The target was a DinB superfamily protein from Bacteroidota.

Target sequence: MESFLKTWETSRKLYLKFLDAYTLDQLNTIPEGLSNNMIWQAGHVIVSQQKLMYTLSNLPINIPQEMVVKYQNGSRPDGNATQEEVDEIKALLLSTVEQFKHDWQSGKFTTFNEYQSQTGFHLATFQDAVTFNAFHEGIHYGMLMYLKKLV

Starting minibinder sequence: QLFSEEFESMREFLRALARRARAAGFDAVAEIIEDFLEENPDPDAVEYFKFLEYLDNALFEDLDKR

This is the structural model for those sequences.
């Protein structure tokens, strides 16, 4: 757990630096032929982490339901995120890490619903969901590295 | 680490992703990535982005219904 938390916190700080390095217009740009933008990537990893660690553990998520709808898998941004919305996402990048550390230390993760995709992907345990979340945030960081070339 | 590495090509990034998936015990994920690399010897940036979007959708499809 300790090595995971260090790596994960580092990745979230890189996401934050990414959002700080680009203008609101750049963060909102949906490049031609693509389906989303840089701000969507950040919102999406926040939503996905909450589902993987909290929803699958029968715990309430720590983010507004409207954010889930806007940034969950299969959603599309409208290209009109406000600076206030961006600032909220930047705060959540770090605060969701701190909330997880607190909840882990408090022993809140007592049950887990295993997840099986149609593609043969399987999360049997909470540790599998934690490990997969780190991998998944790496995927979306890779997408950010390509999006930055198009804005 | 994956986050701090610069990759010369999309193929190198996807190979690194597949290796990390296998190291983490996600063999099904690694196979999806490896199959894409075999079937697509020279993808452009849009094809790469659409593959990662496909991968994300395939892994989260039933989770997002909860």
């Amino acid at each position: 757990m300790e090595s995971f938390l260090k790596t994960w916190e580092t990745s979230r700080k890189l996401y934050l630096k990414f959002l700080d390095a680009y203008t609101l217009d750049q963060l909102n740009t949906i490049p031609e032929g693509l389906s989303n933008n840089m701000i969507w990537q950040a919102g999406h990893v926040i939503v996905s982490q909450q589902k993987l660690m909290y929803t699958l553990s029968n715990l309430p998520i720590n983010i507004p339901q409207e954010m889930v709808v806007k940034y969950q898998n299969g959603s599309r941004p409208d290209g009109n995120a406000t600076q206030e919305e961006v600032d909220e996402i930047k705060a959540l990048l770090l605060s969701t890490v701190e909330q997880f550390k607190h909840d882990w230390q408090s022993g809140k993760f007592t049950t887990f619903n295993e997840y099986q995709s149609q593609t043969g992907f399987h999360l049997a345990t909470f540790q599998d969901a934690v490990t997969f979340n780190a991998f998944h945030e790496g995927i979306h960081y890779g997408m950010l590295m390509y999006l930055k070339k198009l804005v | 680490q994956l986050f701090s590495e610069e990759f010369e090509s999309m193929r190198e990034f996807l190979r690194a992703l597949a290796r990390r998936a296998r190291a983490a015990g996600f063999d099904a994920v690694a196979e999806i990535i490896e199959d894409f690399l075999e079937e697509n010897p020279d993808p452009d940036a849009v094809e790469y982005f659409k593959f990662l979007e496909y991968l994300d959708n395939a892994l989260f499809e039933d989770l997002d219904k909860r």

Every structure here was computed, and every verdict on binding came from a prediction about the interface rather than a measurement.

## Mutant 1: Asp64Met

Asp64, in the binder's C-terminal loop, formed a salt bridge with target Lys51 and a hydrogen bond to the backbone of target Asn73. The Asp64Met mutant was a keeper, predicted to bind better, and became the working design. Methionine lay against target Val47, Ser48, Lys51 and Gln72, holding the lysine through a backbone hydrogen bond. This broader packing probably outweighed the lost charge pair.

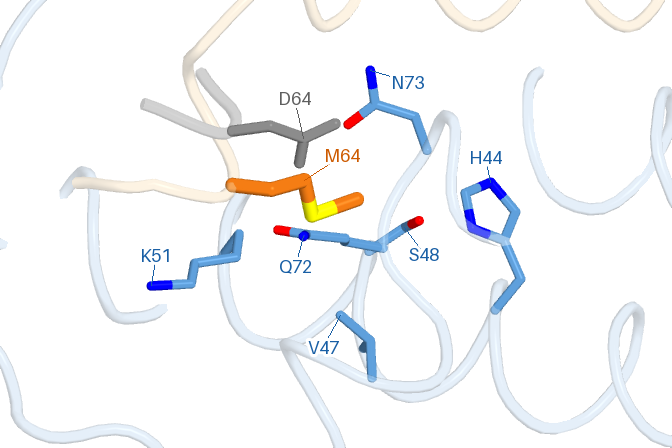
Asp64Met, with the old side chain gray, the new one orange and target residues, including Val47, Lys51 and Asn73, blue. In every panel, a dashed line is a polar contact in that particular model; the description keeps to bonds found in a majority of the models.

## Mutant 2: Asp56Thr

Asp56, on the binder's third helix, hydrogen-bonded to target His44, His136 and His140. With Asp56Thr in place, predicted binding fell far below that of the working design. Threonine kept two of those bonds but lost target His44. A lone hydroxyl apparently could not replace a carboxylate among these histidines.

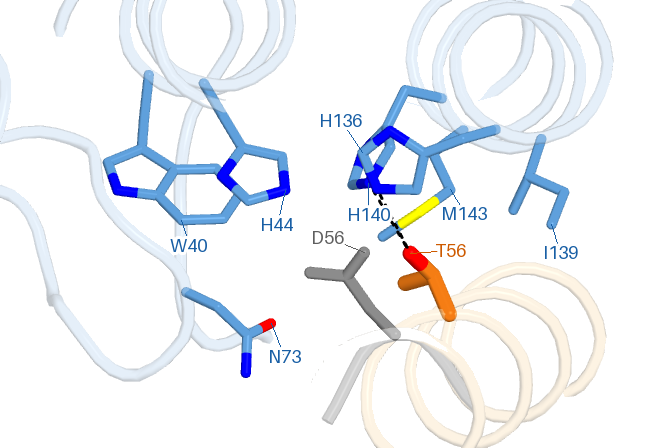
Asp56Thr beside target His44, His136 and His140.

## Mutant 3: Ala45Pro

Ala45, early in the binder's third helix, rested on target Tyr146. The story with Ala45Pro was weaker predicted binding. Proline still met the tyrosine, but several hydrogen bonds to the target disappeared farther along the helix, so its rigid ring may have altered how the helix sat.

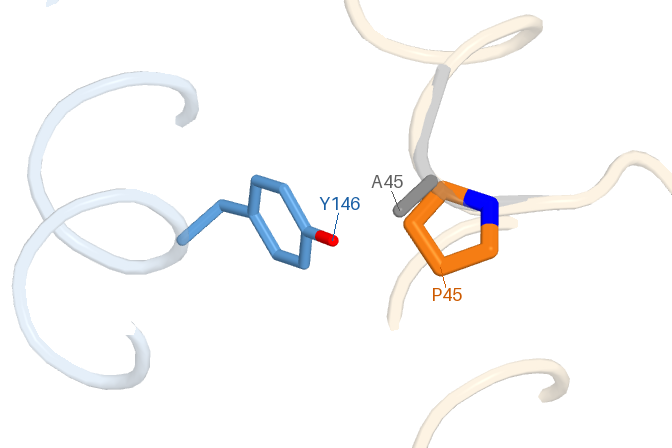
Ala45Pro beside target Tyr146.

## Mutant 4: Leu2Lys

Leu2, in the binder's N-terminal loop, covered target Gly138. The prediction classed Leu2Lys as affinity-reducing. Lysine found no stable partner, and neighbouring binder Phe3 came away from target Ser11, Leu14 and Tyr141. A positive charge may have been unwelcome near this largely nonpolar patch.

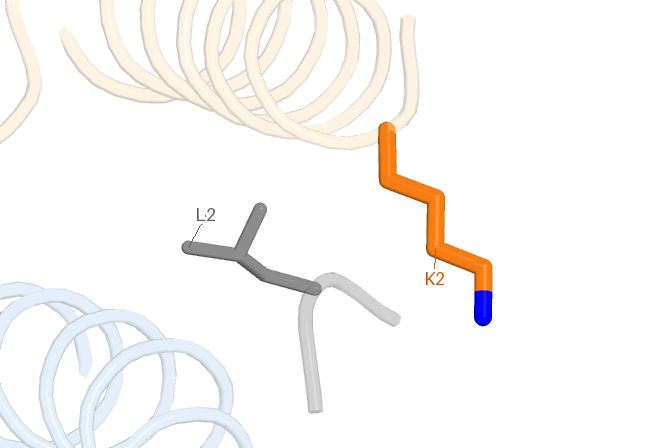
Leu2Lys, with the old binder laid onto the new pose and no target residue near enough to draw.

## Mutant 5: Lys50Tyr

Lys50, on the binder's third helix, had no lasting contact with the target. Lys50Tyr yielded a looser binder in the prediction. Tyrosine only grazed target Gly33, while binder Met64 lost touch with target Val47. These small changes did not clearly explain the result.

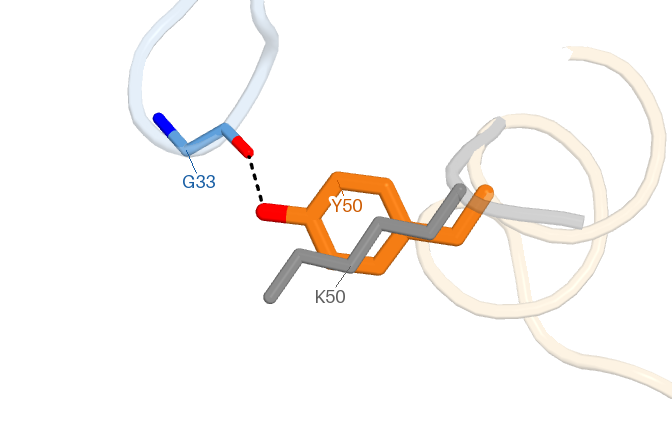
Lys50Tyr beside target Gly33.

## Mutant 6: Phe26Ile

Phe26, in the loop between the binder's first two helices, nestled among target Phe121, Leu123, Thr131 and Phe132. The Phe26Ile mutant was one to drop, with far worse predicted binding. Isoleucine reached only target Phe121 and Phe135. The smaller, branched side chain probably could not fill the space the ring had occupied.

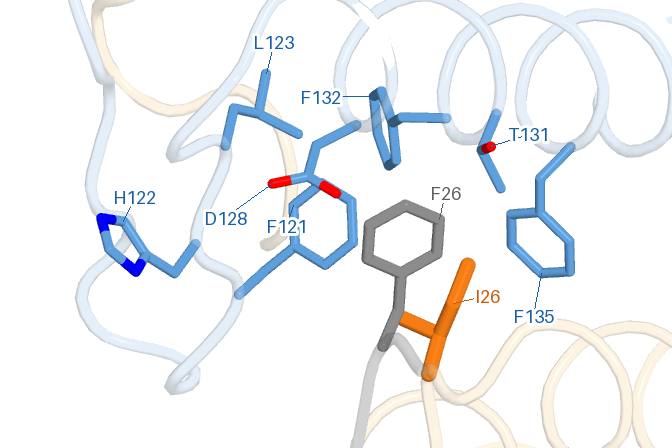
Phe26Ile among target Phe121, Leu123, Thr131, Phe132 and Phe135.

## Mutant 7: Ala24Leu

Ala24, on the binder's first helix, just brushed target Thr131. With Ala24Leu in place, the binder was predicted to outbind the working design, and the substitution was carried forward. Leucine packed against both Thr131 and Phe135 of the target, probably burying hydrophobic surface beyond alanine's reach.

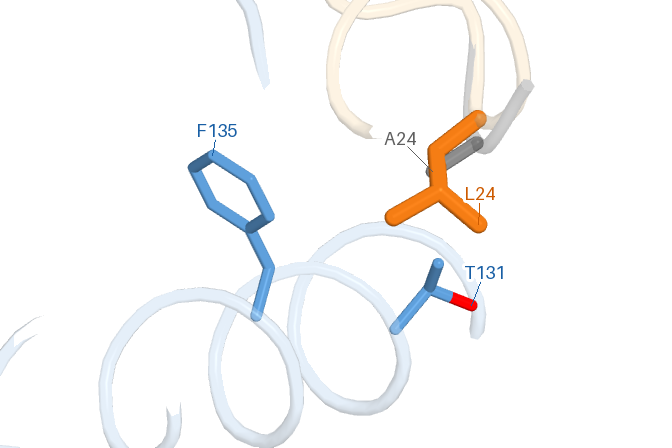
Ala24Leu beside target Thr131 and Phe135.

## Mutant 8: Val46Lys

Val46, on the binder's third helix, lightly touched target Gly33 and Leu34. For Val46Lys, the upshot was about the same predicted binding, so valine stayed. Lysine leaned on target Gly33, presumably leaving its charge in solvent.

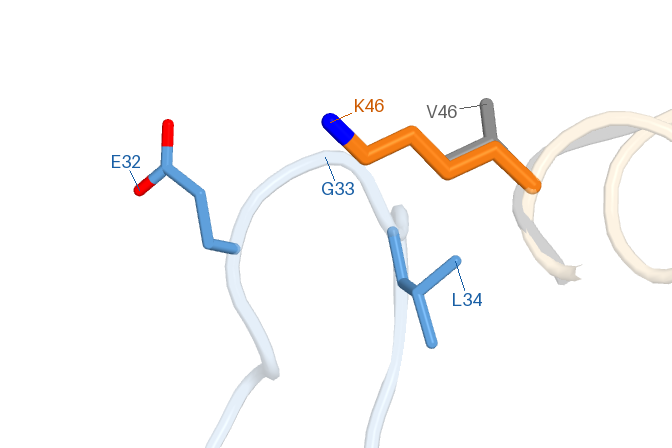
Val46Lys beside target Glu32, Gly33 and Leu34.

## Mutant 9: Pro43Ala and Glu53Ile

Binder Pro43, in the loop before the third helix, had no regular target partner, while Glu53, on that helix, hydrogen-bonded to target Ser35. Together, Pro43Ala and Glu53Ile were classed as affinity-enhancing in the prediction, and both entered the working design. Alanine likewise found no partner, and isoleucine traded the hydrogen bond for packing on target Met143. That nonpolar contact offered a plausible explanation, but neither substitution was tested alone.

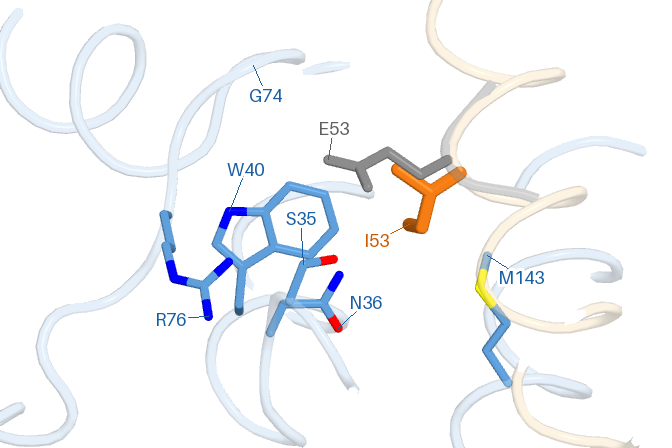
Glu53Ile near target Ser35, Trp40 and Met143.

## Mutant 10: Ala58Ser and Phe60Tyr

On the binder's third helix, Ala58 skimmed target Ser117 and Thr119, and Phe60 sat among target Ser48, Leu52, Asn73, Phe132 and His136. Applying Ala58Ser and Phe60Tyr gave a binder predicted to hold more loosely. Serine behaved much like alanine, but tyrosine lost the contact with target Ser48 and a backbone hydrogen bond to target Tyr115. Its hydroxyl may have fitted the pocket poorly, though the two effects could not be separated.

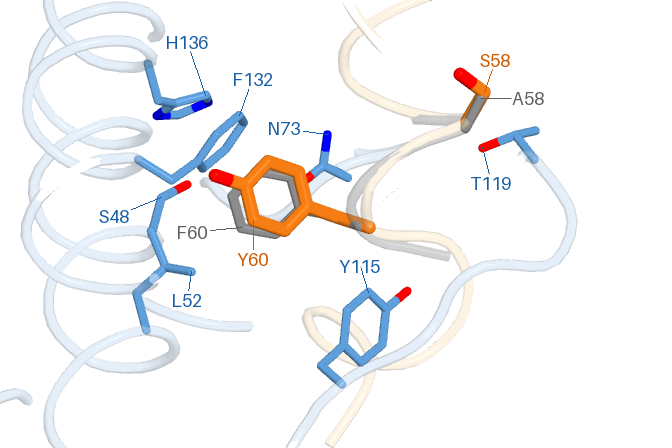
Phe60Tyr and Ala58Ser with target Ser48, Leu52, Tyr115, Thr119 and Phe132.

## Mutant 11: Asn57Asp

Asn57, on the binder's third helix, hydrogen-bonded to target Asn73. The Asn57Asp mutant brought no predicted gain or loss and was set aside. Aspartate, similar in shape, kept the bond, suggesting that either side chain could serve as the acceptor.

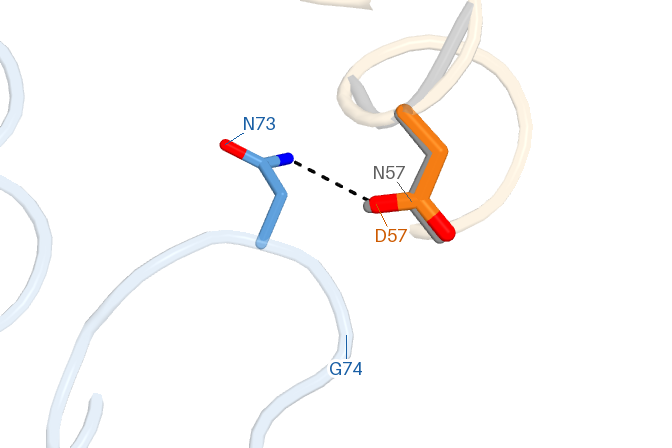
Asn57Asp beside target Asn73 and Gly74.

## Mutant 12: Arg20Glu

Arg20, on the binder's first helix, lay against target Phe135. With Arg20Glu in place, the binder was expected to match the working design, which stood unchanged. Glutamate met the same ring despite the reversed charge, so the contact probably relied on the side chain's aliphatic stem.

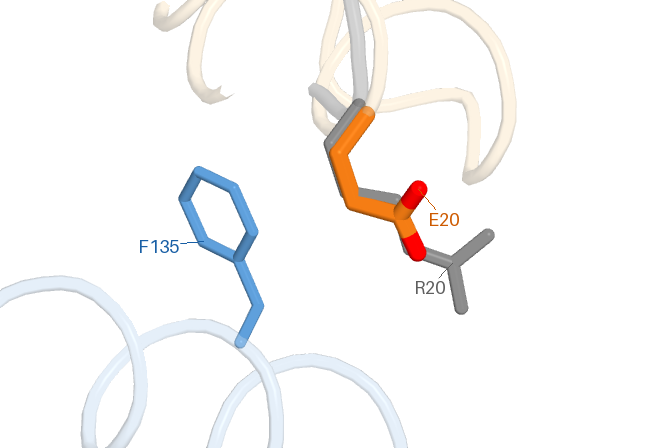
Arg20Glu beside target Phe135.

## Mutant 13: Val29Ile

Val29, on the binder's second helix, contacted target Phe121 and Phe135. Val29Ile came out about level in predicted binding and was not kept. Isoleucine also reached target Phe132, but binder Phe26 slipped off target Leu123, and the two changes may have cancelled.

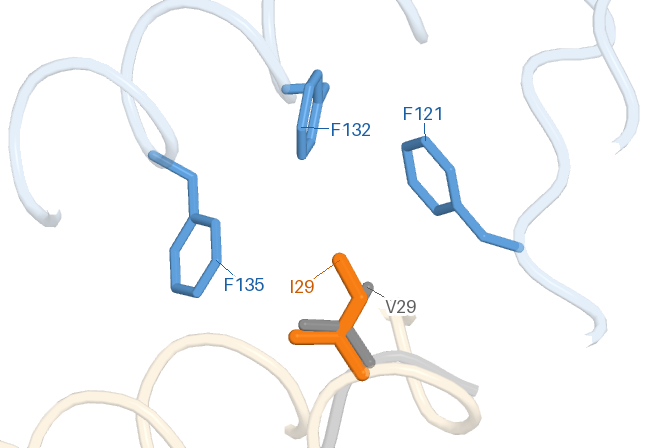
Val29Ile among target Phe121, Phe132 and Phe135.

## Mutant 14: Phe3Ile

Phe3, in the binder's N-terminal loop, touched target Ser11, Leu14, Tyr15, Glu137, Gly138 and Tyr141. Phe3Ile was computed to be affinity-neutral, and phenylalanine stayed. Yet isoleucine made no persistent contact, and binder Leu2 left target Gly138. This loop's packing may have contributed less than its extent suggested, in which case lost contacts alone would not explain Leu2Lys.

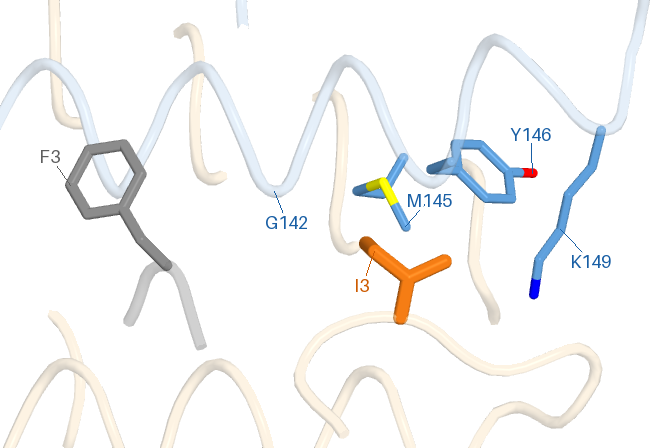
Phe3Ile, with the old binder laid onto the new pose, near target Gly142, Met145, Tyr146 and Lys149.

## Mutant 15: Val46Ala

Binder Val46 by now rested on Leu34, in a target loop. Val46Ala yielded a predicted equivalent of the working design and was not adopted. Alanine made only glancing contact with target Leu34 and Tyr146. Taken with the lysine result, this suggested an undemanding position at the rim.

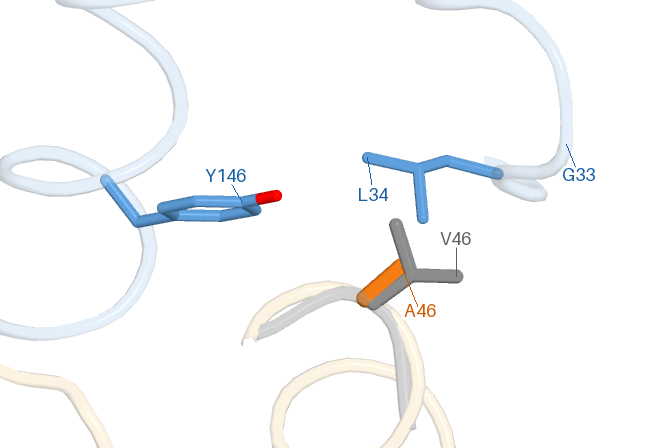
Val46Ala near target Gly33, Leu34 and Tyr146.

## Mutant 16: Ala28Tyr and Lys65Ser

Ala28, on the binder's second helix, sat on target Gly120, and Lys65, in its tail, grazed target Gln72. The mutant with Ala28Tyr and Lys65Ser neither gained nor lost predicted affinity, so it was left behind. Tyrosine spread over target Thr119, Gly120 and Phe121 and hydrogen-bonded to the threonine's backbone. However, binder Ile32 lost that threonine and the new serine had no steady partner, so gains and losses possibly balanced.

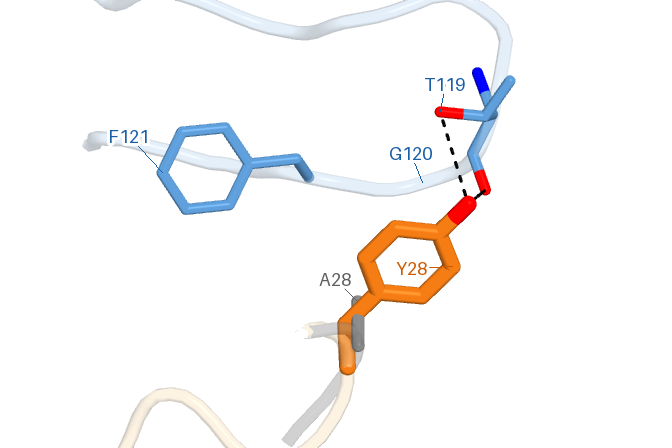
Ala28Tyr beside target Thr119, Gly120 and Phe121.

## Mutant 17: Phe3Met

Binder Phe3 still lay across the patch around target Tyr15 and Tyr141. With Phe3Met in place, modelled binding matched the working design, which was retained. Methionine kept target Ser11, Tyr15, Gly138 and Tyr141 but gave up Leu14 and Glu137. Again, the aromatic ring seemed dispensable.

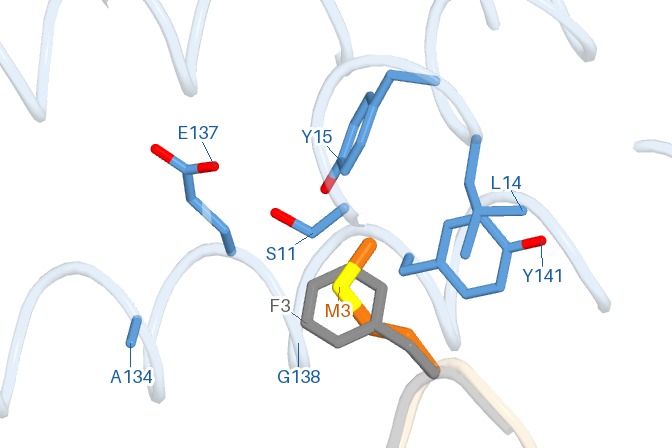
Phe3Met near target Ser11, Tyr15, Gly138 and Tyr141.

## Mutant 18: Val29Lys and Asp56Ser

Binder Val29 packed against target Phe121 and Phe135, while binder Asp56 hydrogen-bonded to target His44, Asn73, His136 and His140. The verdict on Val29Lys with Asp56Ser was far worse predicted binding. The binder could not be placed reliably, so no new contacts could be read. Burying a charge among phenylalanines and removing the carboxylate were both plausible causes, and neither could be singled out.

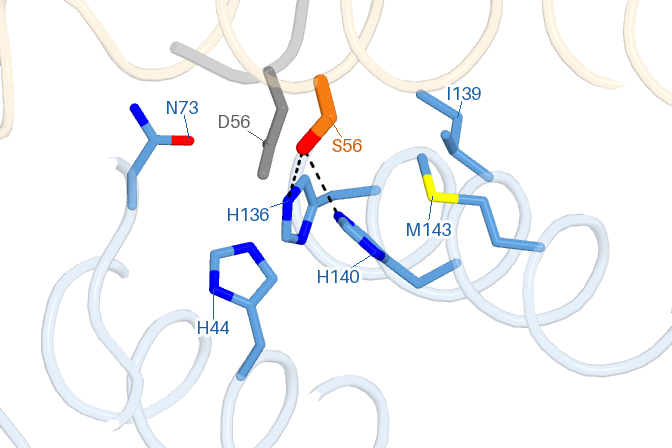
Asp56Ser with target His44, Asn73, His136 and His140.

## The final design

The best design was mutant 9, carrying Ala24Leu, Pro43Ala, Glu53Ile and Asp64Met. It was predicted to bind far better than the starting design, with a confidently modelled interface.

Final sequence: QLFSEEFESMREFLRALARRARALGFDAVAEIIEDFLEENPDADAVEYFKFLIYLDNALFEDLMKR

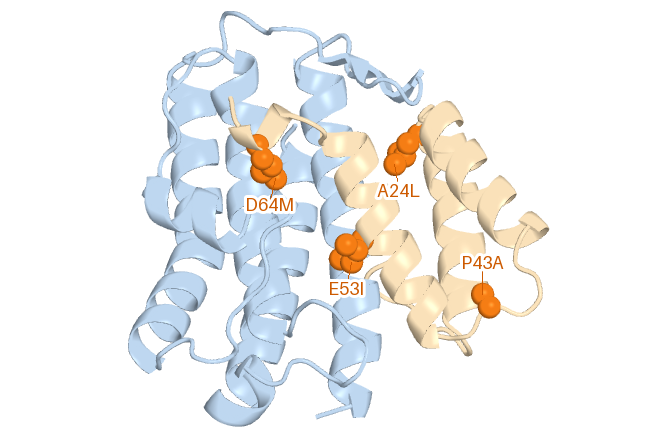
The whole final complex, with the target pale blue, the binder pale orange and side chains that differ from the start as orange spheres.

## What the predictions favored

The predictions favored a polar anchor surrounded by hydrophobic packing. The anchor was binder Asp56, facing target His44, His136 and His140, and both mutants that replaced it fared far worse. The target's aromatic patch of Phe121, Phe132 and Phe135 was well served by phenylalanine at binder position 26, leucine at 24, and valine or isoleucine at 29.

Methionine was preferred to aspartate at binder position 64, even at the cost of a salt bridge. Isoleucine at binder position 53 and phenylalanine at 60 also looked favorable, although that evidence came from paired substitutions. Binder positions 3, 20, 46 and 57 tolerated the replacements tried, as did 28 and 65 together, so extra contacts did not automatically improve predicted binding.

The main things to avoid in the binder were losing the carboxylate at 56 or the ring at 26. The predictions also disfavored lysine at 2, proline at 45 and tyrosine at 50, while a charge at 29 remained suspect.